Student: The target is a 1,4-alpha-glucan branching enzyme from Flavobacteriaceae, or possibly one domain of it: MNSDELKTTDNHTTIKNWVEARDGVPAMTEGIANTSMAGKMLRINFHNNKENLSNISWDVFFEIFDENNFQLLYDDRTIDGKKSNYYQFVKKGDL

The starting design is a 68-residue minibinder: SSAAEERRIRAERLAVMKRRAELAKRKMKRKGIGIEVILTSEFGPISEGEEQDILAVVRREEAEEAAQ

In silico complex, binder last:
Amino acid sequence: MNSDELKTTDNHTTIKNWVEARDGVPAMTEGIANTSMAGKMLRINFHNNKENLSNISWDVFFEIFDENNFQLLYDDRTIDGKKSNYYQFVKKGDL
Amino acid sequence: SSAAEERRIRAERLAVMKRRAELAKRKMKRKGIGIEVILTSEFGPISEGEEQDILAVVRREEAEEAAQ
Repeated sequence: MNSDELKTTDNHTTIKNWVEARDGVPAMTEGIANTSMAGKMLRINFHNNKENLSNISWDVFFEIFDENNFQLLYDDRTIDGKKSNYYQFVKKGDL
Repeated sequence: SSAAEERRIRAERLAVMKRRAELAKRKMKRKGIGIEVILTSEFGPISEGEEQDILAVVRREEAEEAAQ
């Protein structure tokens, strides 16, 4: 059982550690931001984007993240010495 | 035209992301966890680097399912 290591978490320390281990920083995409769209503008900047991202503090990131009841779905594996950057923002839902 | 081609490329990339989100939902459901995936690409572009990383994971997972 070593091929499906997708995990979810809303723990702020776990998220920071996972992101920073991959040299990522919290960010938002450029666009029209308002209360109803703020969660959809949330990003993690791994510095390989051609998109215009605005870096934000972890405090701002987690405020938006928590307000939208997000979880981070992430791959915690290291494959061939490379850490995976796979992530999605998700919400807990019914089966 | 170049604009029409760019629209087709974006639509293909979005379709790949939707397939990957569905695979993630199935994997988490097998663990007893229901999720709703938030598709961030609907509200802004993703980089070519991010897309290629996603495609590589999807292709690897699809190959593993086929080999089962």

Where does it sit?

Tutor: Its short strand pairs with the target's backbone from Phe89 to Gly93, while its first helix lies against target Leu6, Leu73 and Tyr86. All structures and binding changes here are computed, not measured.

Student: What happens in round one, with Ile54→Ala in the binder's second helix?

Tutor: Ile54 has no lasting contact with the target. The mutation is predicted to improve binding, so this variant becomes the template, the best design so far and the base for further mutations. Alanine makes no steady contact either, and binder Lys27 stops packing against target Asp4, so the contacts don't explain the gain.

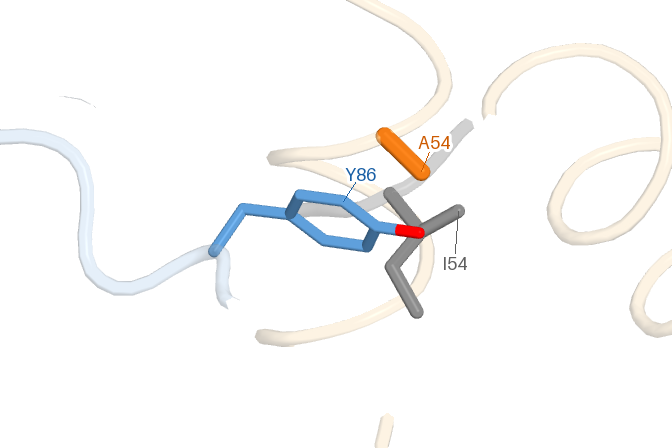
Ile54→Ala near target Tyr86, with the old side chain gray, the new one orange and target residues blue. In every panel, a dashed line is a polar contact in that particular model; the text follows the consensus of the predictions, so the two can differ.

Student: And Glu61→Ile, in the same helix?

Tutor: Glu61 also lacks a steady partner on the target. Isoleucine is predicted to impair binding severely, and the binder cannot be placed reliably. Putting a hydrophobic, beta-branched residue here may unsettle the helix.

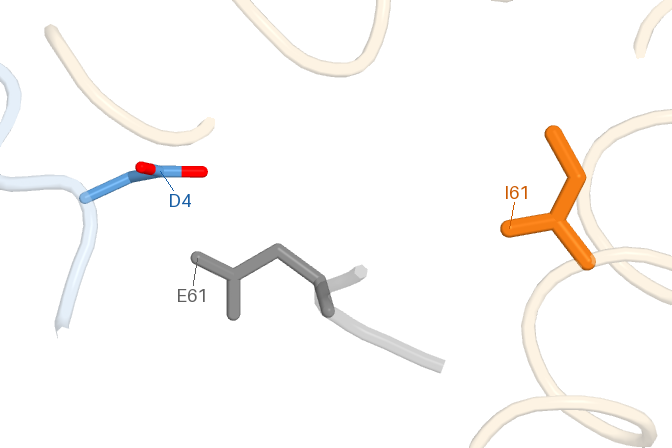
Glu61→Ile overlaid on the template's pose, with target Asp4.

Student: What about Glu36→Lys, in the binder's strand?

Tutor: Glu36 hydrogen-bonds to target Lys91, backbone to backbone. A large loss of binding is predicted, with no dependable pose. A positive charge beside Lys91 may be repelled.

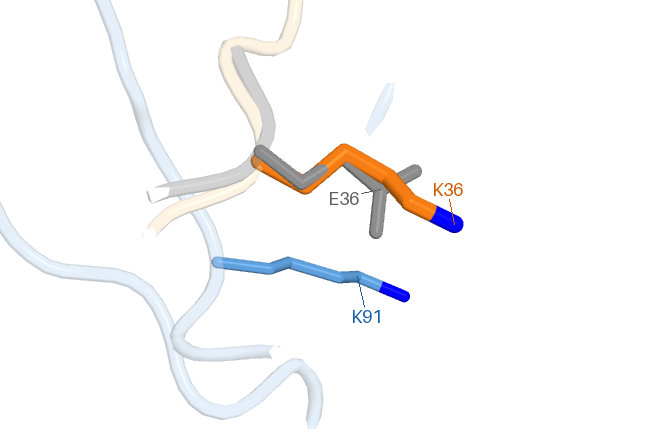
Glu36→Lys beside target Lys91.

Student: How does Phe43→Met fare?

Tutor: Phe43, in the binder's loop after the strand, rests against target Lys40. Methionine is predicted to impair binding greatly, leaving the docking uncertain. A flexible chain may be a poor substitute for a flat ring against lysine's hydrocarbon stem.

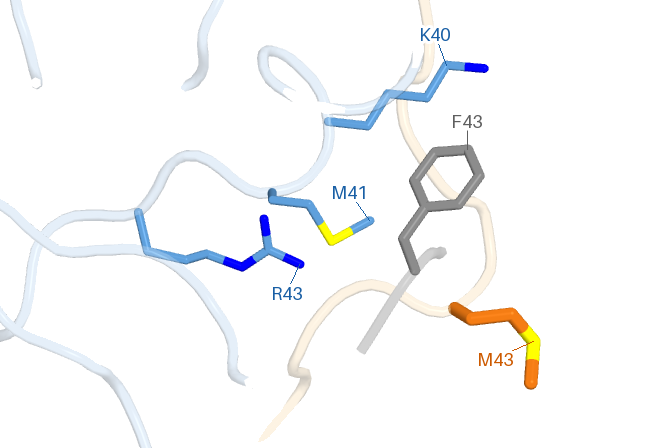
Phe43→Met overlaid on the template's pose, with target Lys40, Met41 and Arg43.

Student: Back in the strand, what does Glu36→Tyr do?

Tutor: The template still has glutamate, paired with the backbone of target Lys91. Tyrosine is predicted to impair binding sharply, and no clear pose emerges. Since tyrosine is neutral, repulsion cannot explain both mutations. Both remove a negative charge that may complement Lys91.

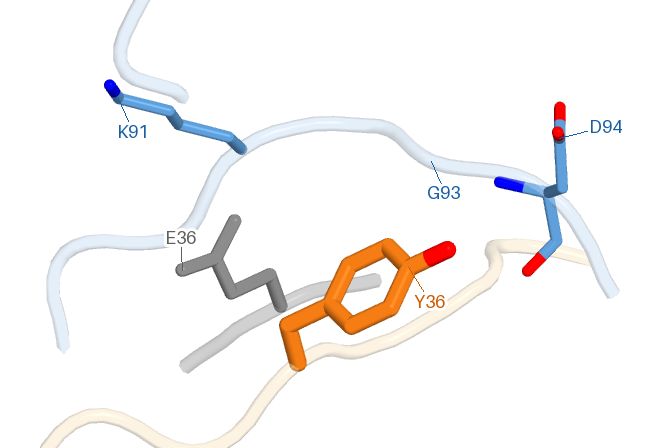
Glu36→Tyr overlaid on the template's pose, with target Lys91, Gly93 and Asp94.

Student: And Gly34→Pro, just before the strand?

Tutor: Gly34 shares a backbone hydrogen bond with target Gly93. Predicted binding is badly impaired, with no trustworthy placement. Proline lacks an amide hydrogen and restricts the backbone, either of which could disrupt the pairing.

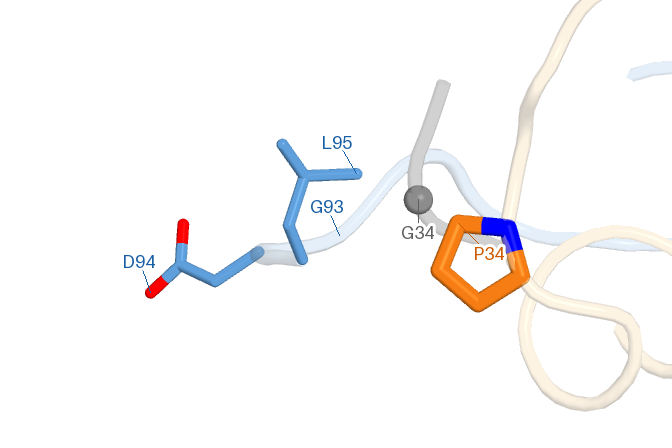
Gly34→Pro overlaid on the template's pose, with target Gly93, Asp94 and Leu95.

Student: What of Met28→Tyr, in the first helix?

Tutor: Met28 nestles against target Leu73. This mutation is predicted to impair binding, and the pose is too uncertain to read contacts from. A rigid ring with a hydroxyl probably fits this hydrophobic spot less well than pliable methionine.

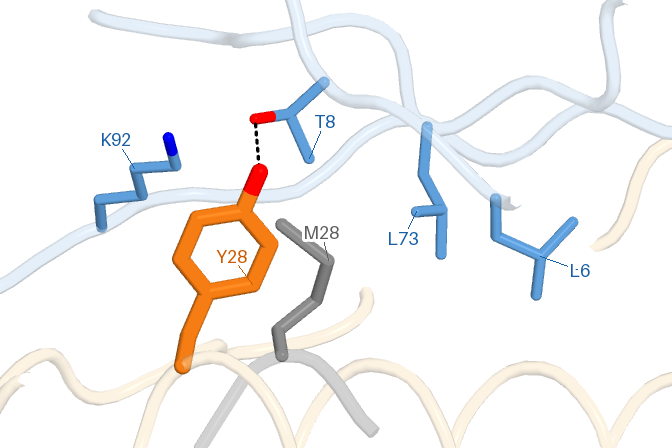
Met28→Tyr with target Leu6, Thr8, Leu73 and Lys92.

Student: How about Phe43→Leu?

Tutor: It replaces the ring lying on target Lys40. The prediction is greatly impaired binding, without a settled pose. Leucine and methionine are both hydrophobic, so the position seems to need phenylalanine's size or flat shape.

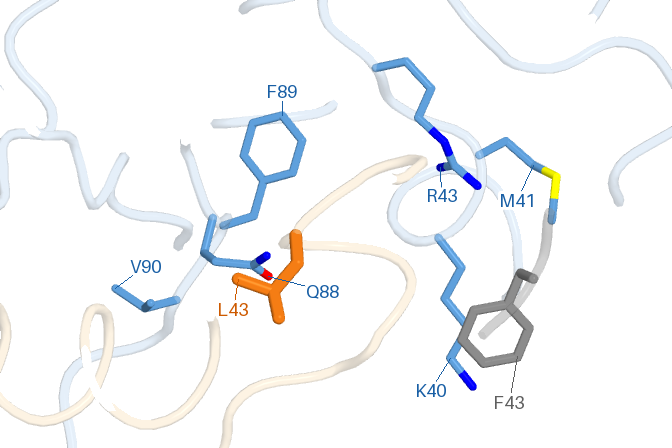
Phe43→Leu overlaid on the template's pose, with target residues including Lys40, Met41 and Phe89.

Student: What does Ile35→Leu do in the strand?

Tutor: Ile35 sits against target Val90. Merely moving the side-chain branch is predicted to impair binding severely, and no reliable complex results. Beta-branched isoleucine favors strands, so leucine may weaken both the strand and its fit to Val90.

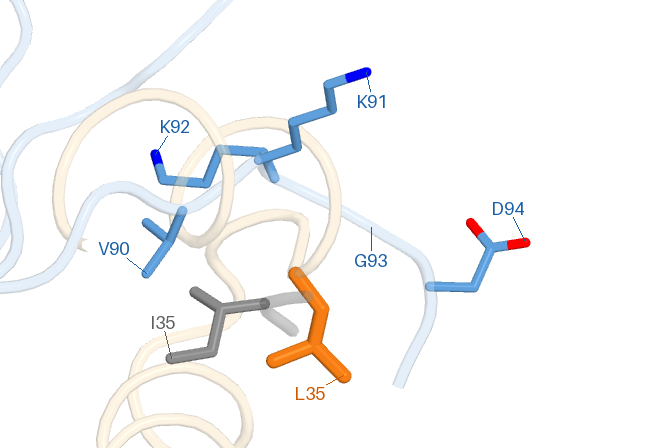
Ile35→Leu overlaid on the template's pose, with target Val90 through Asp94.

Student: And Ile38→Ser, just past the strand?

Tutor: Ile38 touches target Phe70, Phe89, Val90 and Lys91, and its backbone hydrogen-bonds to that of Phe89. Serine is predicted to impair binding heavily, with the binder's position unresolved. A small polar side chain probably leaves this hydrophobic patch uncovered.

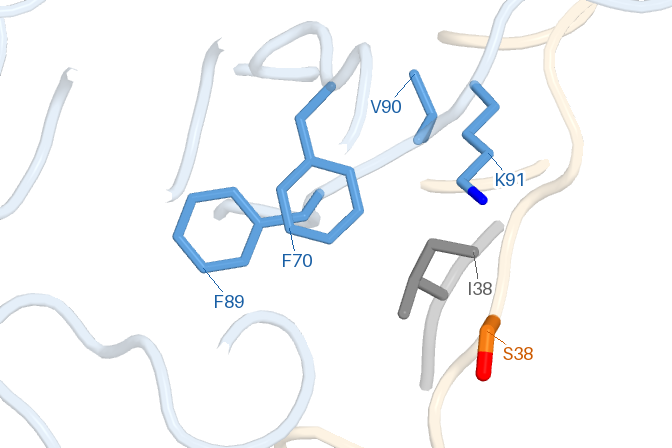
Ile38→Ser overlaid on the template's pose, with target Phe70, Phe89, Val90 and Lys91.

Student: What comes of Glu61→Lys?

Tutor: Glu61 still has no regular target contact. Reversing its charge is predicted to impair binding. Lysine finds no partner either, and the binder shifts. Both replacements here remove a negative charge, which may matter, though direct contacts don't show why.

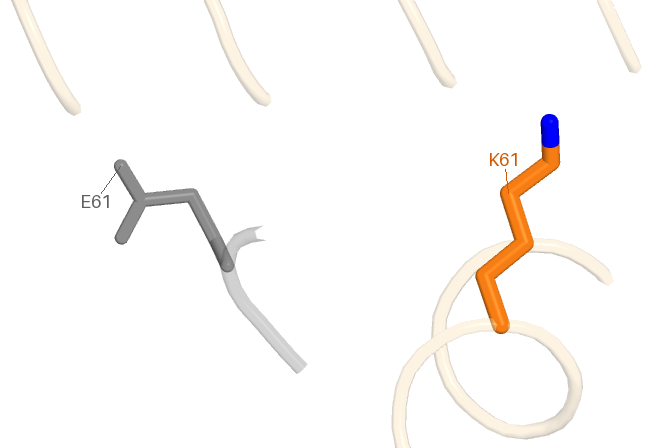
Glu61→Lys with the template overlaid on the variant's pose and no target residue near enough to draw.

Student: How does the round with Met28→His go?

Tutor: It replaces the first-helix methionine that lies against target Leu73. Histidine is predicted to impair binding severely, and the binder's placement becomes uncertain. Like tyrosine, it brings a rigid ring with polar atoms to a hydrophobic spot, and its greater polarity may explain the larger loss.

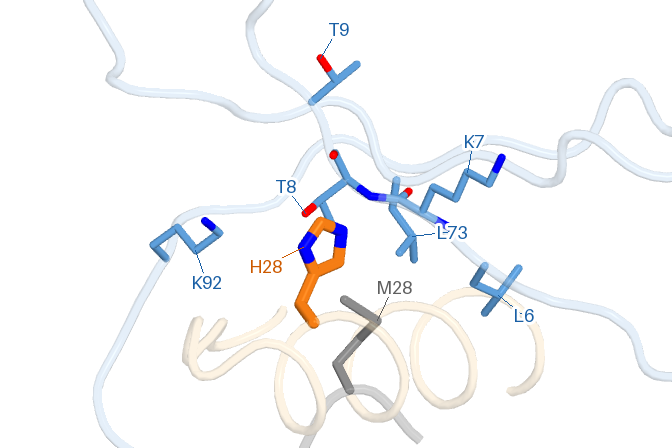
Met28→His overlaid on the template's pose, with target residues including Leu6, Leu73 and Lys92.

Student: What about Pro45→His, in the loop after the strand?

Tutor: Pro45 only grazes target Glu51. Histidine is predicted to improve binding greatly, and it joins Ala54 in the template. It has no steady contact itself, but binder Glu61 and Glu64 gain salt bridges to target Arg77, while binder Arg60 comes near that like charge. Removing proline may free the loop and let the second helix settle differently.

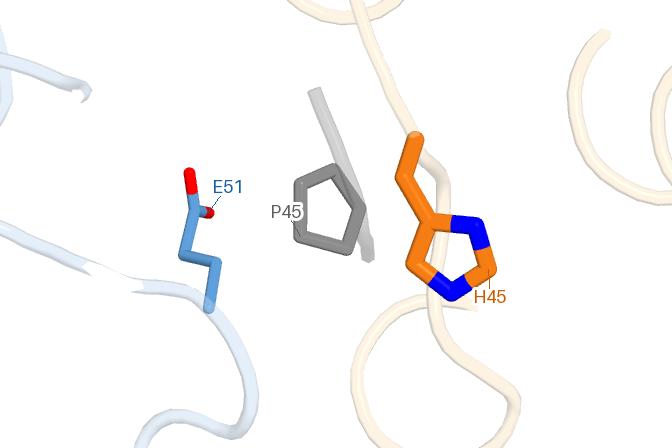
Pro45→His near target Glu51.

Student: And Glu50→Arg, early in the second helix?

Tutor: Glu50 lies close to another negative charge, target Glu51. Even so, arginine is predicted to impair binding strongly. It finds no stable partner, and the binder moves, separating its Thr40, Phe43 and Val57 from target Lys40, Met37 and Tyr86, respectively. The glutamate may help position the binder despite the nearby like charge.

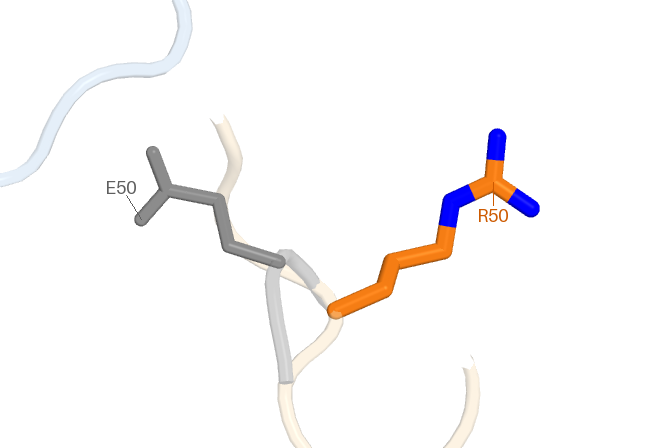
Glu50→Arg with the template overlaid on the variant's pose and no target residue close enough to show.

Student: What happens with Arg20→Ala, in the first helix?

Tutor: Arg20 leans on target Tyr86. Trimming it is predicted to improve binding, and the template takes up Ala20, which still touches Tyr86. Binder Thr40 now hydrogen-bonds to the backbone of target Leu42, and target Arg43 gains a hydrogen bond with binder His45's backbone and a salt bridge with binder Glu50. Binder Ile38, Arg60 and Glu61 lose their respective contacts with target Val90, Ile79 and Arg77. The smaller residue may let the binder seat its loop better.

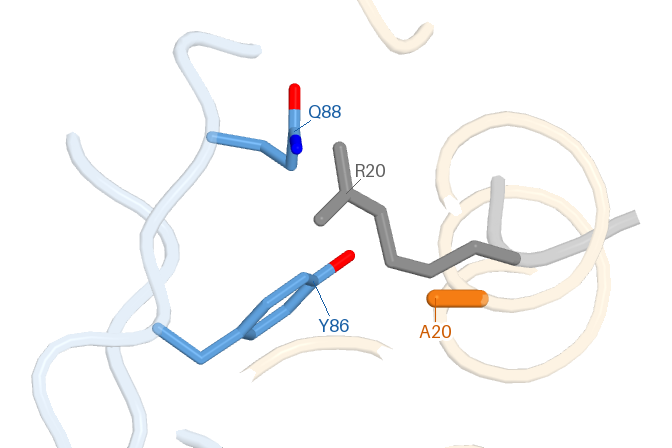
Arg20→Ala with target Tyr86 and Gln88.

Student: And Asp53→Gln, in the second helix?

Tutor: Asp53 rests on target Asn85 and Tyr86. Binding is predicted to stay about the same, so the template keeps aspartate. Glutamine retains the packing and adds hydrogen bonds to target Ser84 and the backbone of Asn85, but these may only replace bonds to water.

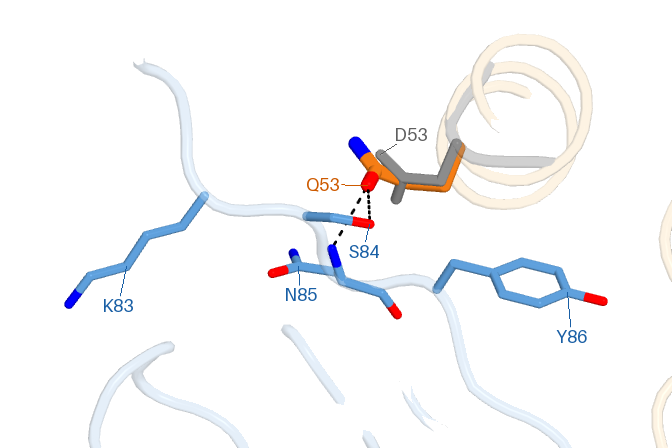
Asp53→Gln with target Lys83, Ser84, Asn85 and Tyr86.

Student: Which design ranks highest overall?

Tutor: The one carrying Ile54→Ala, Pro45→His and Arg20→Ala, which has a confidently modelled interface and is predicted to bind far better than the start: SSAAEERRIRAERLAVMKRAAELAKRKMKRKGIGIEVILTSEFGHISEGEEQDALAVVRREEAEEAAQ

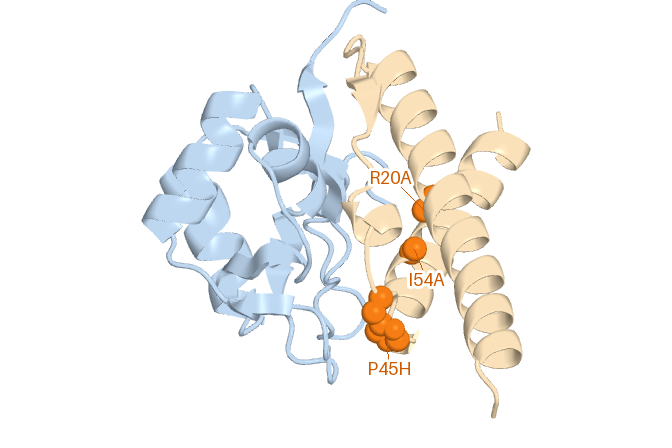
The final complex, with the target pale blue, the binder pale orange and side chains that differ from the start as orange spheres.

Student: So what does this target want from a binder?

Tutor: The predictions favor backbone pairing through binder Gly34, Glu36 and Ile38 with target Gly93, Lys91 and Phe89. On the binder, they favor glycine at 34, an acid at 36, and isoleucine at 35 and 38 to cover the target's hydrophobic strand. Flexible Met28 suits target Leu6 and Leu73, aromatic Phe43 suits target Lys40 and Met41, and acidic Glu50 complements target Arg43. Small side chains are favored at binder positions 20 and 54, beside target Tyr86.

They disfavor proline at binder positions 34 and 45, tyrosine or histidine at 28, methionine or leucine at 43, a small polar residue at 38, and giving up the acids at 36, 50 or 61.